Scientist: The target is the NACHT-NTPase and P-loop NTPases N-terminal domain-containing protein from Chloroflexota.

Target sequence: MFDPLSLLLEAGKTILKLFGKVQIKNATRKEKVADYFNEIAKTINDAAQVFKKDEIPHGSCAKMEHLAKLLPESIEDFIGKQKAKELQDMLLQAYHIETIMYRIPKKDKKERDANVAKMEQAAGYFEATAISLRASG

Starting minibinder: SEFDLDIDFEEYEDASDDVETAVLLIQAFRAAGGSADAVRVIYRTLTAVKEINGGENEELERVVTKFLRYLERLRRRQQ

Predicted structure:
Amino acid sequence: MFDPLSLLLEAGKTILKLFGKVQIKNATRKEKVADYFNEIAKTINDAAQVFKKDEIPHGSCAKMEHLAKLLPESIEDFIGKQKAKELQDMLLQAYHIETIMYRIPKKDKKERDANVAKMEQAAGYFEATAISLRASG
Amino acid sequence: SEFDLDIDFEEYEDASDDVETAVLLIQAFRAAGGSADAVRVIYRTLTAVKEINGGENEELERVVTKFLRYLERLRRRQQ
């Protein structure tokens, strides 16, 4: 079983590297791609809030599955089919319900808080990418 | 000027993955012109990066600390 936090961090870092210096000249497309990354970030942050309560983020898992399925049509033309497939798989694996449950099987609050911080770091990478895209007009 | 961000991004072209990522976050801040949204997001994200990854990577620690200190100076001058 892959570590879902490492998958989220890697996906976020990869997106930031691929789009951190990219300029999308079409204003409508730029906003759509930035909004897509912000939706991913919001889903991660919402899941982190549920984990803070020592609960299972069923809604966030379903939302991320939906967002991951939309990834190729959202950004494939910028990064190519292979990279889009790799990122899609990372998100799907990280938010698979059985994988998510392994991240919180223990009742140690300190470990749970550390995992939440990593989720917030990953969300930050997606948010920063959206900020960079919107600024690059 | 005391509000200028003095980071030479060419110095980090061959940096480790974590340092490259931190530099990209700082560049996103610059591109956004230091907007309130960028300050909030980038400060929070880099604080997490430093807390989680900084102890094992001296270069990362230095770059992030330099930038966070810059942001703190800006915040104090804006009060």

Every structure and effect on binding here is a computer prediction, not a measurement.

With the starting binder as our template, what do D17N, E20Q and L25R do?

Colleague: Binder Asp17 forms salt bridges with target Lys13 and Lys17, Glu20 grazes that Lys17, and Leu25 rests on target Leu16 and Tyr125. The design comes out far behind in the prediction. It has no reliable docked position. Burying arginine in a hydrophobic patch may be responsible, though two negative charges also disappear.

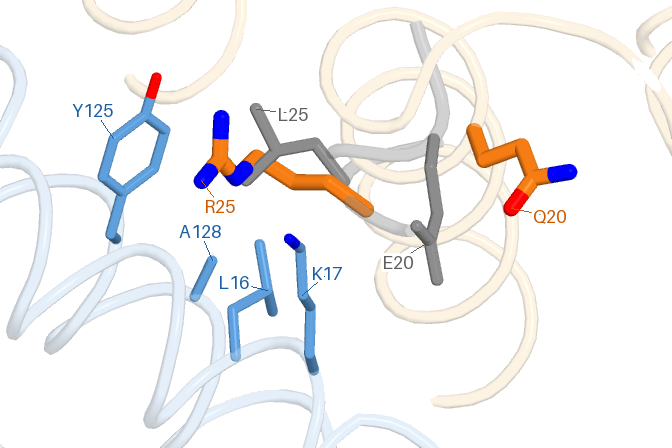
L25R and E20Q are overlaid on the template's pose near target Leu16, Lys17 and Tyr125, with old side chains gray, new ones orange and target residues blue. Only one of the repeated predictions is pictured each time, with dashes for its possible hydrogen bonds; the text goes by what most predictions agree on, which may be fewer bonds.

Scientist: What about A32Y alone?

Colleague: Binder Ala32 just reaches target Ile131 and Ala135. The design is predicted to bind much more weakly. Tyrosine packs against both, so the contacts don't explain the loss; perhaps the ring is too bulky.

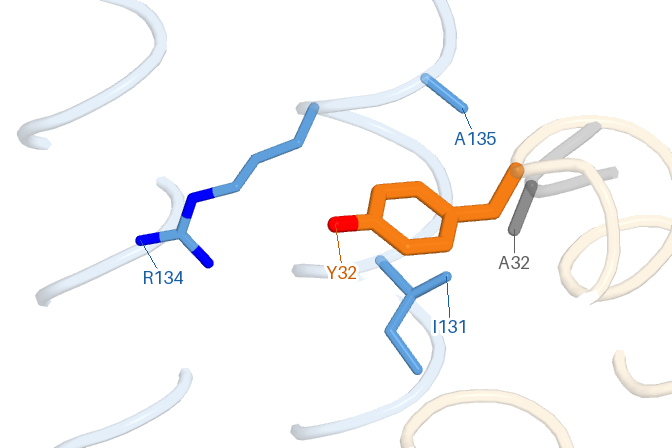
A32Y is shown beside target Ile131, Arg134 and Ala135.

Scientist: And V39Q?

Colleague: Val39, in the binder's second helix, makes no lasting contact with the target. This swap comes out ahead in the prediction and enters the template. Glutamine makes none either, so the contacts leave the gain unexplained.

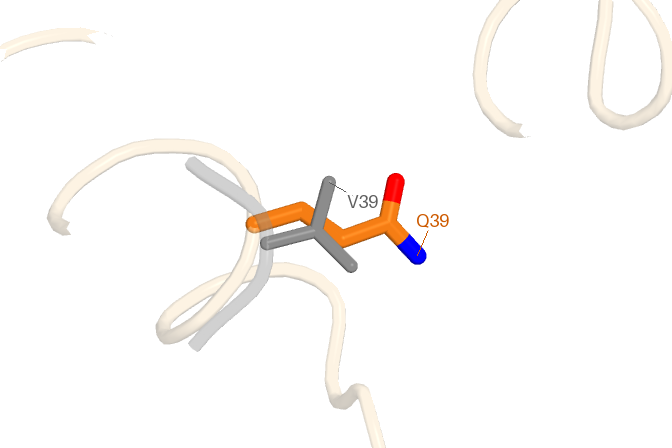
V39Q is shown with no target residue close enough to draw.

Scientist: How do D37Y and I52V fare?

Colleague: Binder Asp37 brushes target Ile131, while Ile52 lies against target Ala117 and Lys118. The design is predicted to bind more tightly, and both swaps are kept. Tyr37 packs against target Glu127 and Ile131 and hydrogen-bonds to that glutamate, which loses its salt bridge with binder Arg44. Val52 keeps isoleucine's partners. Replacing an acid near another acid with a hydrogen-bonding ring plausibly helps, but either swap could contribute.

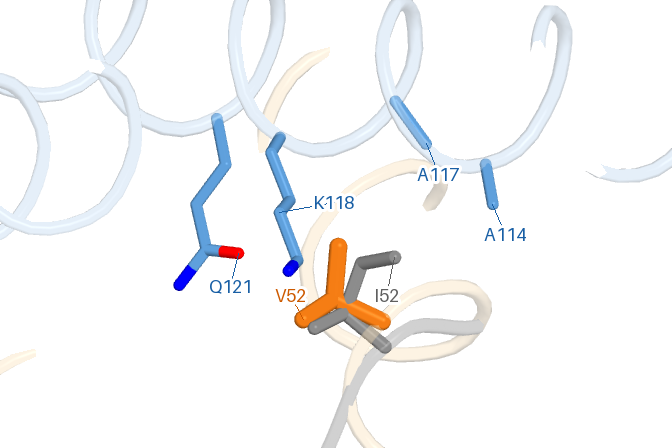
I52V is shown near target Ala117, Lys118 and Gln121.

Scientist: What happens with L24Y, E51Y and V52P?

Colleague: Binder Leu24 touches target Leu16, Lys17 and Lys21. Binder Glu51 and Val52 share target Ala117, and the valine also meets Lys118. Predicted binding is much weaker. Tyr24 adds target Gly20, but positions 51 and 52 both disengage. Proline lacks the backbone hydrogen bond donor a helix uses, so it may distort this end of the second helix.

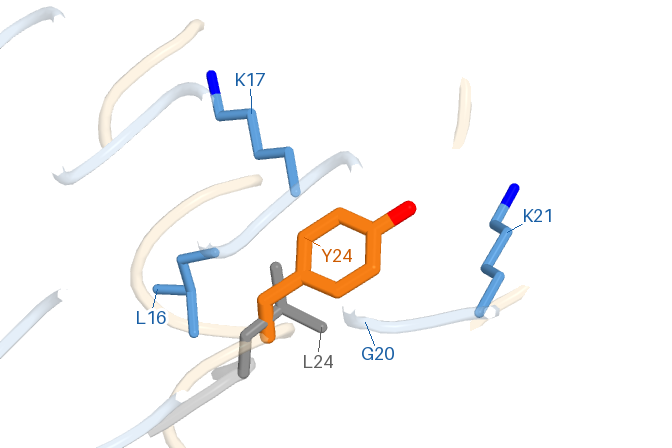
L24Y is shown among target Leu16, Lys17, Gly20 and Lys21.

Scientist: And A28F with A32L?

Colleague: Binder Ala28 skims target Ala128, Ile131 and Ser132, and Ala32 skims target Ile131 and Ala135. The pair falls far behind in the prediction. Phe28 reaches target Leu16, Gly20 and Ser132, while Leu32 presses on alanine's neighbours. Since tyrosine alone hurts at 32, bulk there is a suspect, though the phenylalanine may share the blame.

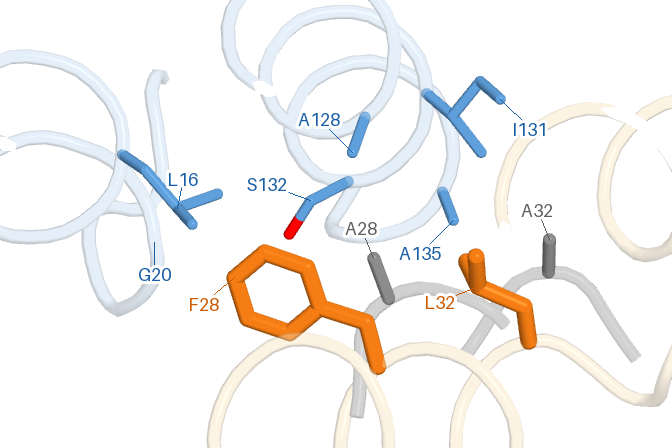
A28F and A32L are shown with target Leu16, Gly20, Ile131, Ser132 and Ala135.

Scientist: What do A48S and K66E do?

Colleague: Binder Ala48 sits against target Glu120 and Gln121; Lys66, in the binder's third helix, has no steady partner on the target. The prediction is about level, so the template stays. Ser48 keeps both contacts, probably because it is nearly as small, and Glu66 gains none.

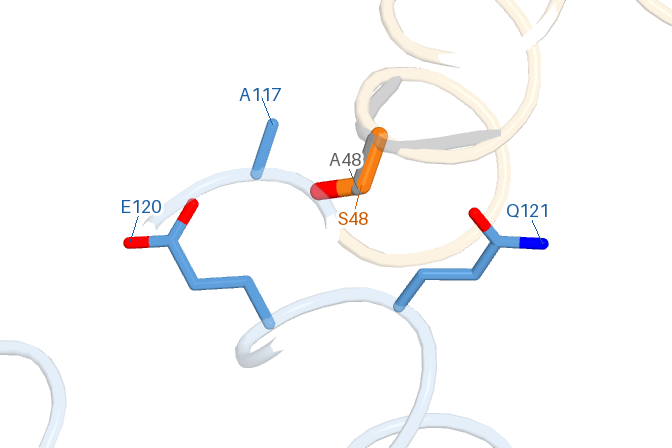
A48S is shown beside target Ala117, Glu120 and Gln121.

Scientist: How about L24D, L25Q and V49Q?

Colleague: Both binder leucines cover target Leu16, with Leu25 also on target Tyr125, and binder Val49 meets target Gln121. This design is predicted to bind far more weakly. It cannot be placed with confidence, likely because three polar replacements strip away much of its hydrophobic face.

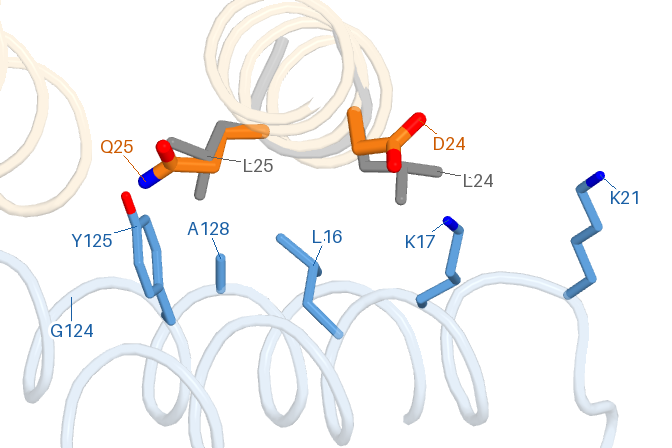
L25Q and L24D are shown near target Leu16, Lys17, Lys21 and Tyr125.

Scientist: What about L24Y with V41H and V52H?

Colleague: Binder Leu24 lies by target Leu16, Lys17 and Lys21, Val41 on target Glu127 and Ile131, and Val52 on target Ala117 and Lys118. The prediction puts this far behind. Tyr24 trades target Lys21 for Gly20, His41 loses both partners, and His52 holds only Lys118. Histidine may fit poorly where the compact valines sit, but no swap is isolated.

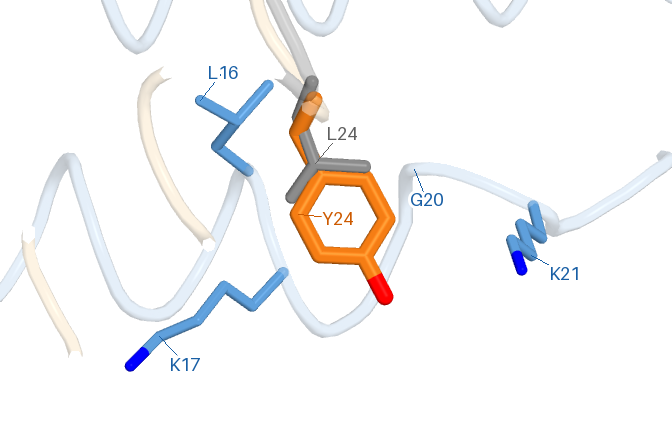
L24Y is shown against target Leu16, Lys17, Gly20 and Lys21.

Scientist: And S1N with D17E?

Colleague: Binder Ser1 is off the interface, and Asp17 pairs with target Lys17. Predicted binding hardly changes, and neither swap is kept. Asn1 stays unengaged. Glu17 preserves the salt bridge but lies near target Glu10, so attraction and repulsion may leave no net benefit.

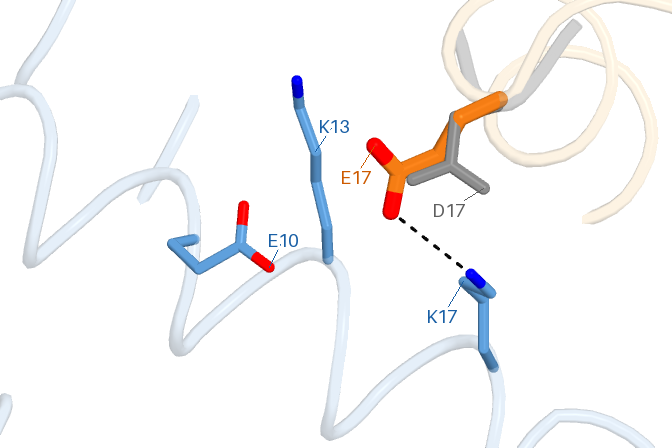
D17E is shown with target Glu10, Lys13 and Lys17.

Scientist: What comes of T45Q and V49Q?

Colleague: Binder Thr45 lies over target Gly124 and Tyr125, and Val49 against target Gln121. Much weaker binding is predicted. Gln45 gains a hydrogen bond to the backbone of Gln121, but Gln49 makes only glancing contact, and binder Leu25, Ala48 and Glu51 each lose a partner. Glycine lets helices approach closely, so a longer side chain opposite it may wedge them apart.

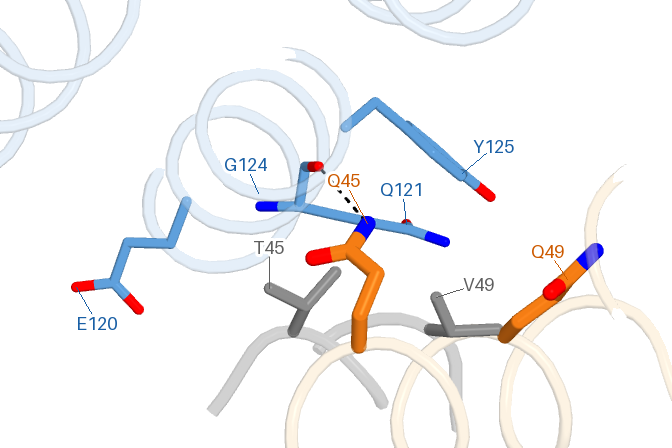
T45Q and V49Q are shown near target Gln121, Gly124 and Tyr125.

Scientist: How do Y37L, A38Q and A48F compare?

Colleague: Binder Tyr37 holds target Glu127 and Ile131, Ala38 touches that isoleucine, and Ala48 meets target Glu120 and Gln121. The design trails far behind in the prediction. Leu37 loses the tyrosine's contacts, Gln38 stays on Ile131, and Phe48 reaches target Ala117 as binder Glu51 and Val52 leave it. Both the missing tyrosine and crowding at 48 could matter.

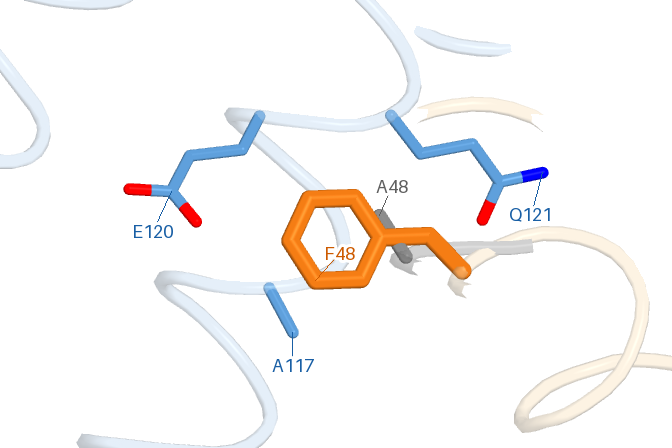
A48F is shown beside target Ala117, Glu120 and Gln121.

Scientist: And E20D, Y37W and T45Q?

Colleague: Binder Glu20 grazes target Lys17, Tyr37 hydrogen-bonds to target Glu127, and Thr45 covers target Gly124 and Tyr125. This is predicted to bind much more weakly. Asp20 is out of contact, and Trp37 keeps only target Ile131. Gln45 again bonds to the backbone of target Gln121 while binder Leu25 loses Tyr125, which strengthens the suspicion that glutamine disturbs the fit.

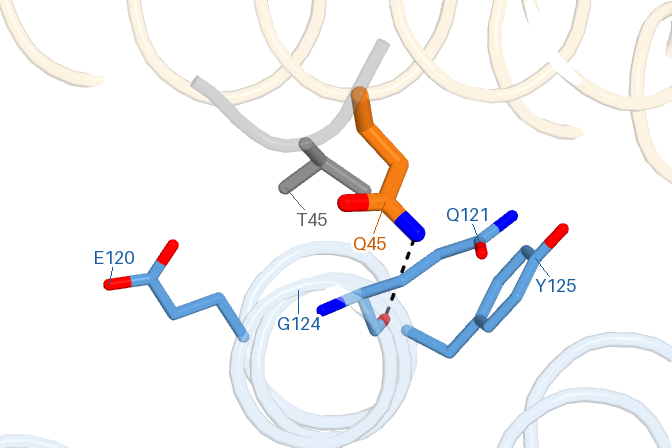
T45Q is shown with target Gln121, Gly124 and Tyr125.

Scientist: What about D18S and A28Q?

Colleague: Binder Asp18 forms a salt bridge with target Lys13, and Ala28 lightly touches target Ala128, Ile131 and Ser132. The pair comes out far behind in the prediction. Ser18 loses the bridge, and Gln28 meets target Leu16 and Ser132. The cost could be the lost charge pair, a polar amide against leucine, or both.

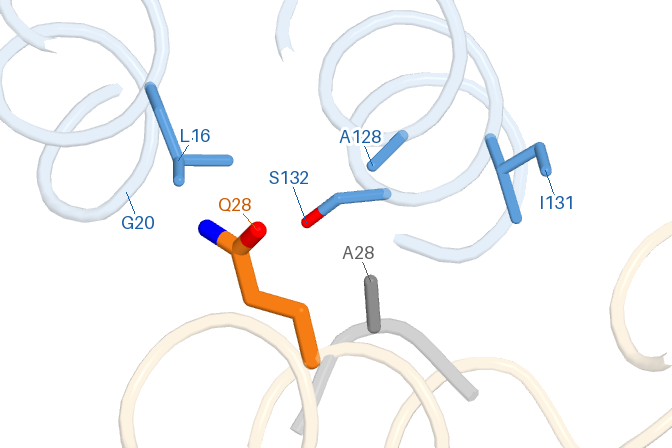
A28Q is shown among target Leu16, Ala128, Ile131 and Ser132.

Scientist: What if D18S comes with D17I and I42E?

Colleague: Binder Asp17 and Asp18 pair with target Lys17 and Lys13 respectively, and Ile42 brushes target Ala128. Predicted binding drops sharply. No dependable arrangement of the complex emerges. Removing both acids that face the lysines is a plausible cause, as is placing a charge near Ala128.

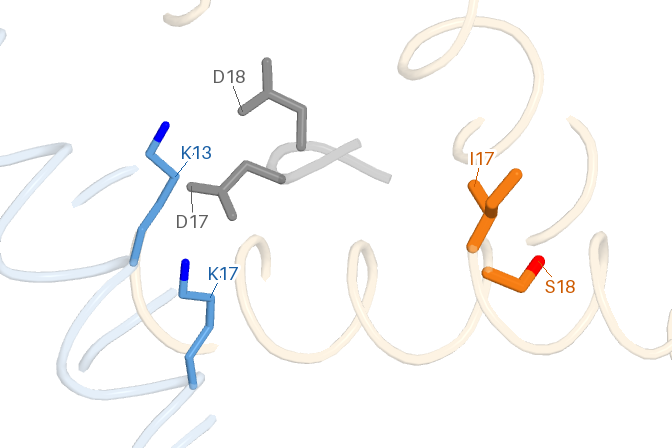
D17I and D18S are overlaid on the template's pose by target Lys13 and Lys17.

Scientist: And A31V with V41R?

Colleague: Binder Ala31 just reaches target Ala135, and Val41 rests on target Glu127 and Ile131. The design lands far behind in the prediction. Val31 packs against Ala135 and Arg41 makes a salt bridge with Glu127, but binder Tyr37 loses its hydrogen bond and packing. The arginine may displace more than it supplies.

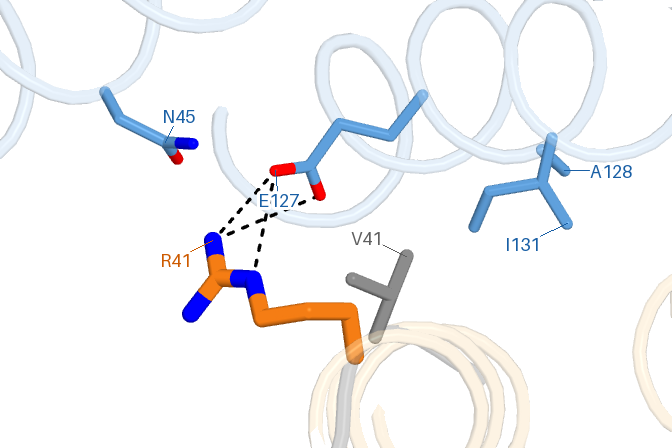
V41R is shown near target Glu127, Ala128 and Ile131.

Scientist: What does L25F do alone?

Colleague: Binder Leu25 spans target Leu16 and Tyr125. The design is predicted to bind far more weakly. Phe25 leaves Leu16 and lies on target Gly124, Tyr125 and Ala128. Both side chains are hydrophobic, so leucine's shape, linking two target helices, seems to matter.

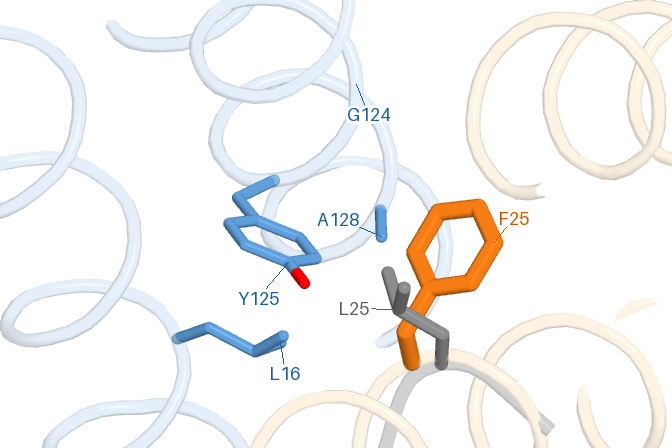
L25F is shown with target Leu16, Gly124, Tyr125 and Ala128.

Scientist: How about I26M, A28I and E56K?

Colleague: Binder Ile26 and Glu56 have no lasting target contacts, while Ala28 skims target Ala128, Ile131 and Ser132. This design comes out ahead in the prediction and becomes the template. Ile28 packs against all three, whereas phenylalanine and glutamine there reach toward target Leu16. Filling that space is a likely benefit, although Met26 and Lys56, still out of contact, could help indirectly.

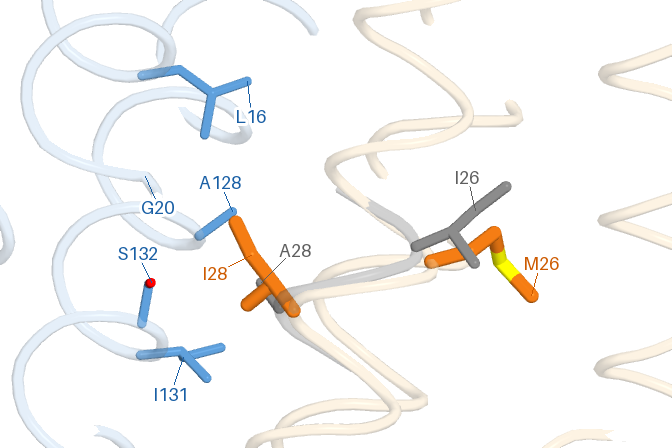
A28I and I26M are shown with target Ala128, Ile131 and Ser132.

Scientist: And D17N, L24M and V41L?

Colleague: Binder Asp17 pairs with target Lys13 and Lys17, Leu24 touches target Leu16, Gly20 and Lys21, and Val41 meets target Glu127 and Ile131. The prediction is roughly a tie, leaving the template unchanged. Asn17 trades its salt bridges for a hydrogen bond to Lys17, Met24 adds that lysine, and Leu41 adds target Ala128. Binder Leu25 and Ala38 each lose a contact, so gains and losses may cancel.

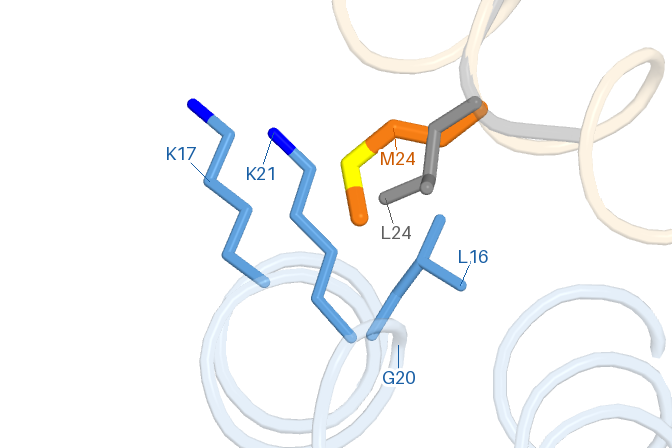
L24M is shown among target Leu16, Lys17, Gly20 and Lys21.

Scientist: Which design is best overall?

Colleague: The one carrying I26M, A28I, D37Y, V39Q, I52V and E56K. It is predicted to bind far more tightly than the start, with a confidently modelled interface.

Final sequence: SEFDLDIDFEEYEDASDDVETAVLLMQIFRAAGGSAYAQRVIYRTLTAVKEVNGGKNEELERVVTKFLRYLERLRRRQQ

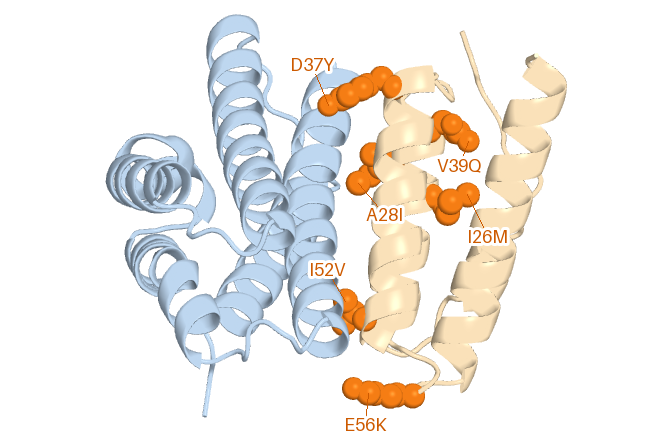
The final complex is shown with the target pale blue, the binder pale orange and side chains that differ from the start as orange spheres.

Scientist: So what does this target want from a binder?

Colleague: On the binder's first helix, the predictions favor acids at 17 and 18 facing target Lys13 and Lys17, though asparagine at 17 is tolerated in one combination. They favor aliphatic packing next: Leu24 and Leu25 on target Leu16, Thr21 and Leu25 on target Tyr125, and Ile28 against target Ala128, Ile131 and Ser132.

On the second helix, they favor a hydrogen-bonding tyrosine at 37, alanine at 38, and valine or leucine at 41, clustered around target Glu127 and Ile131. Compact side chains at 45, 48, 49 and 52 suit the target helix from Ala117 to Tyr125.

The clearest things to avoid are aromatic rings at binder positions 25 and 32. Combined swaps also argue against polar replacements for the leucines, histidine or arginine at 41, glutamine at 45, proline at 52, and losing Asp18. In these predictions, a new hydrogen bond or salt bridge seldom makes up for disturbed packing around it.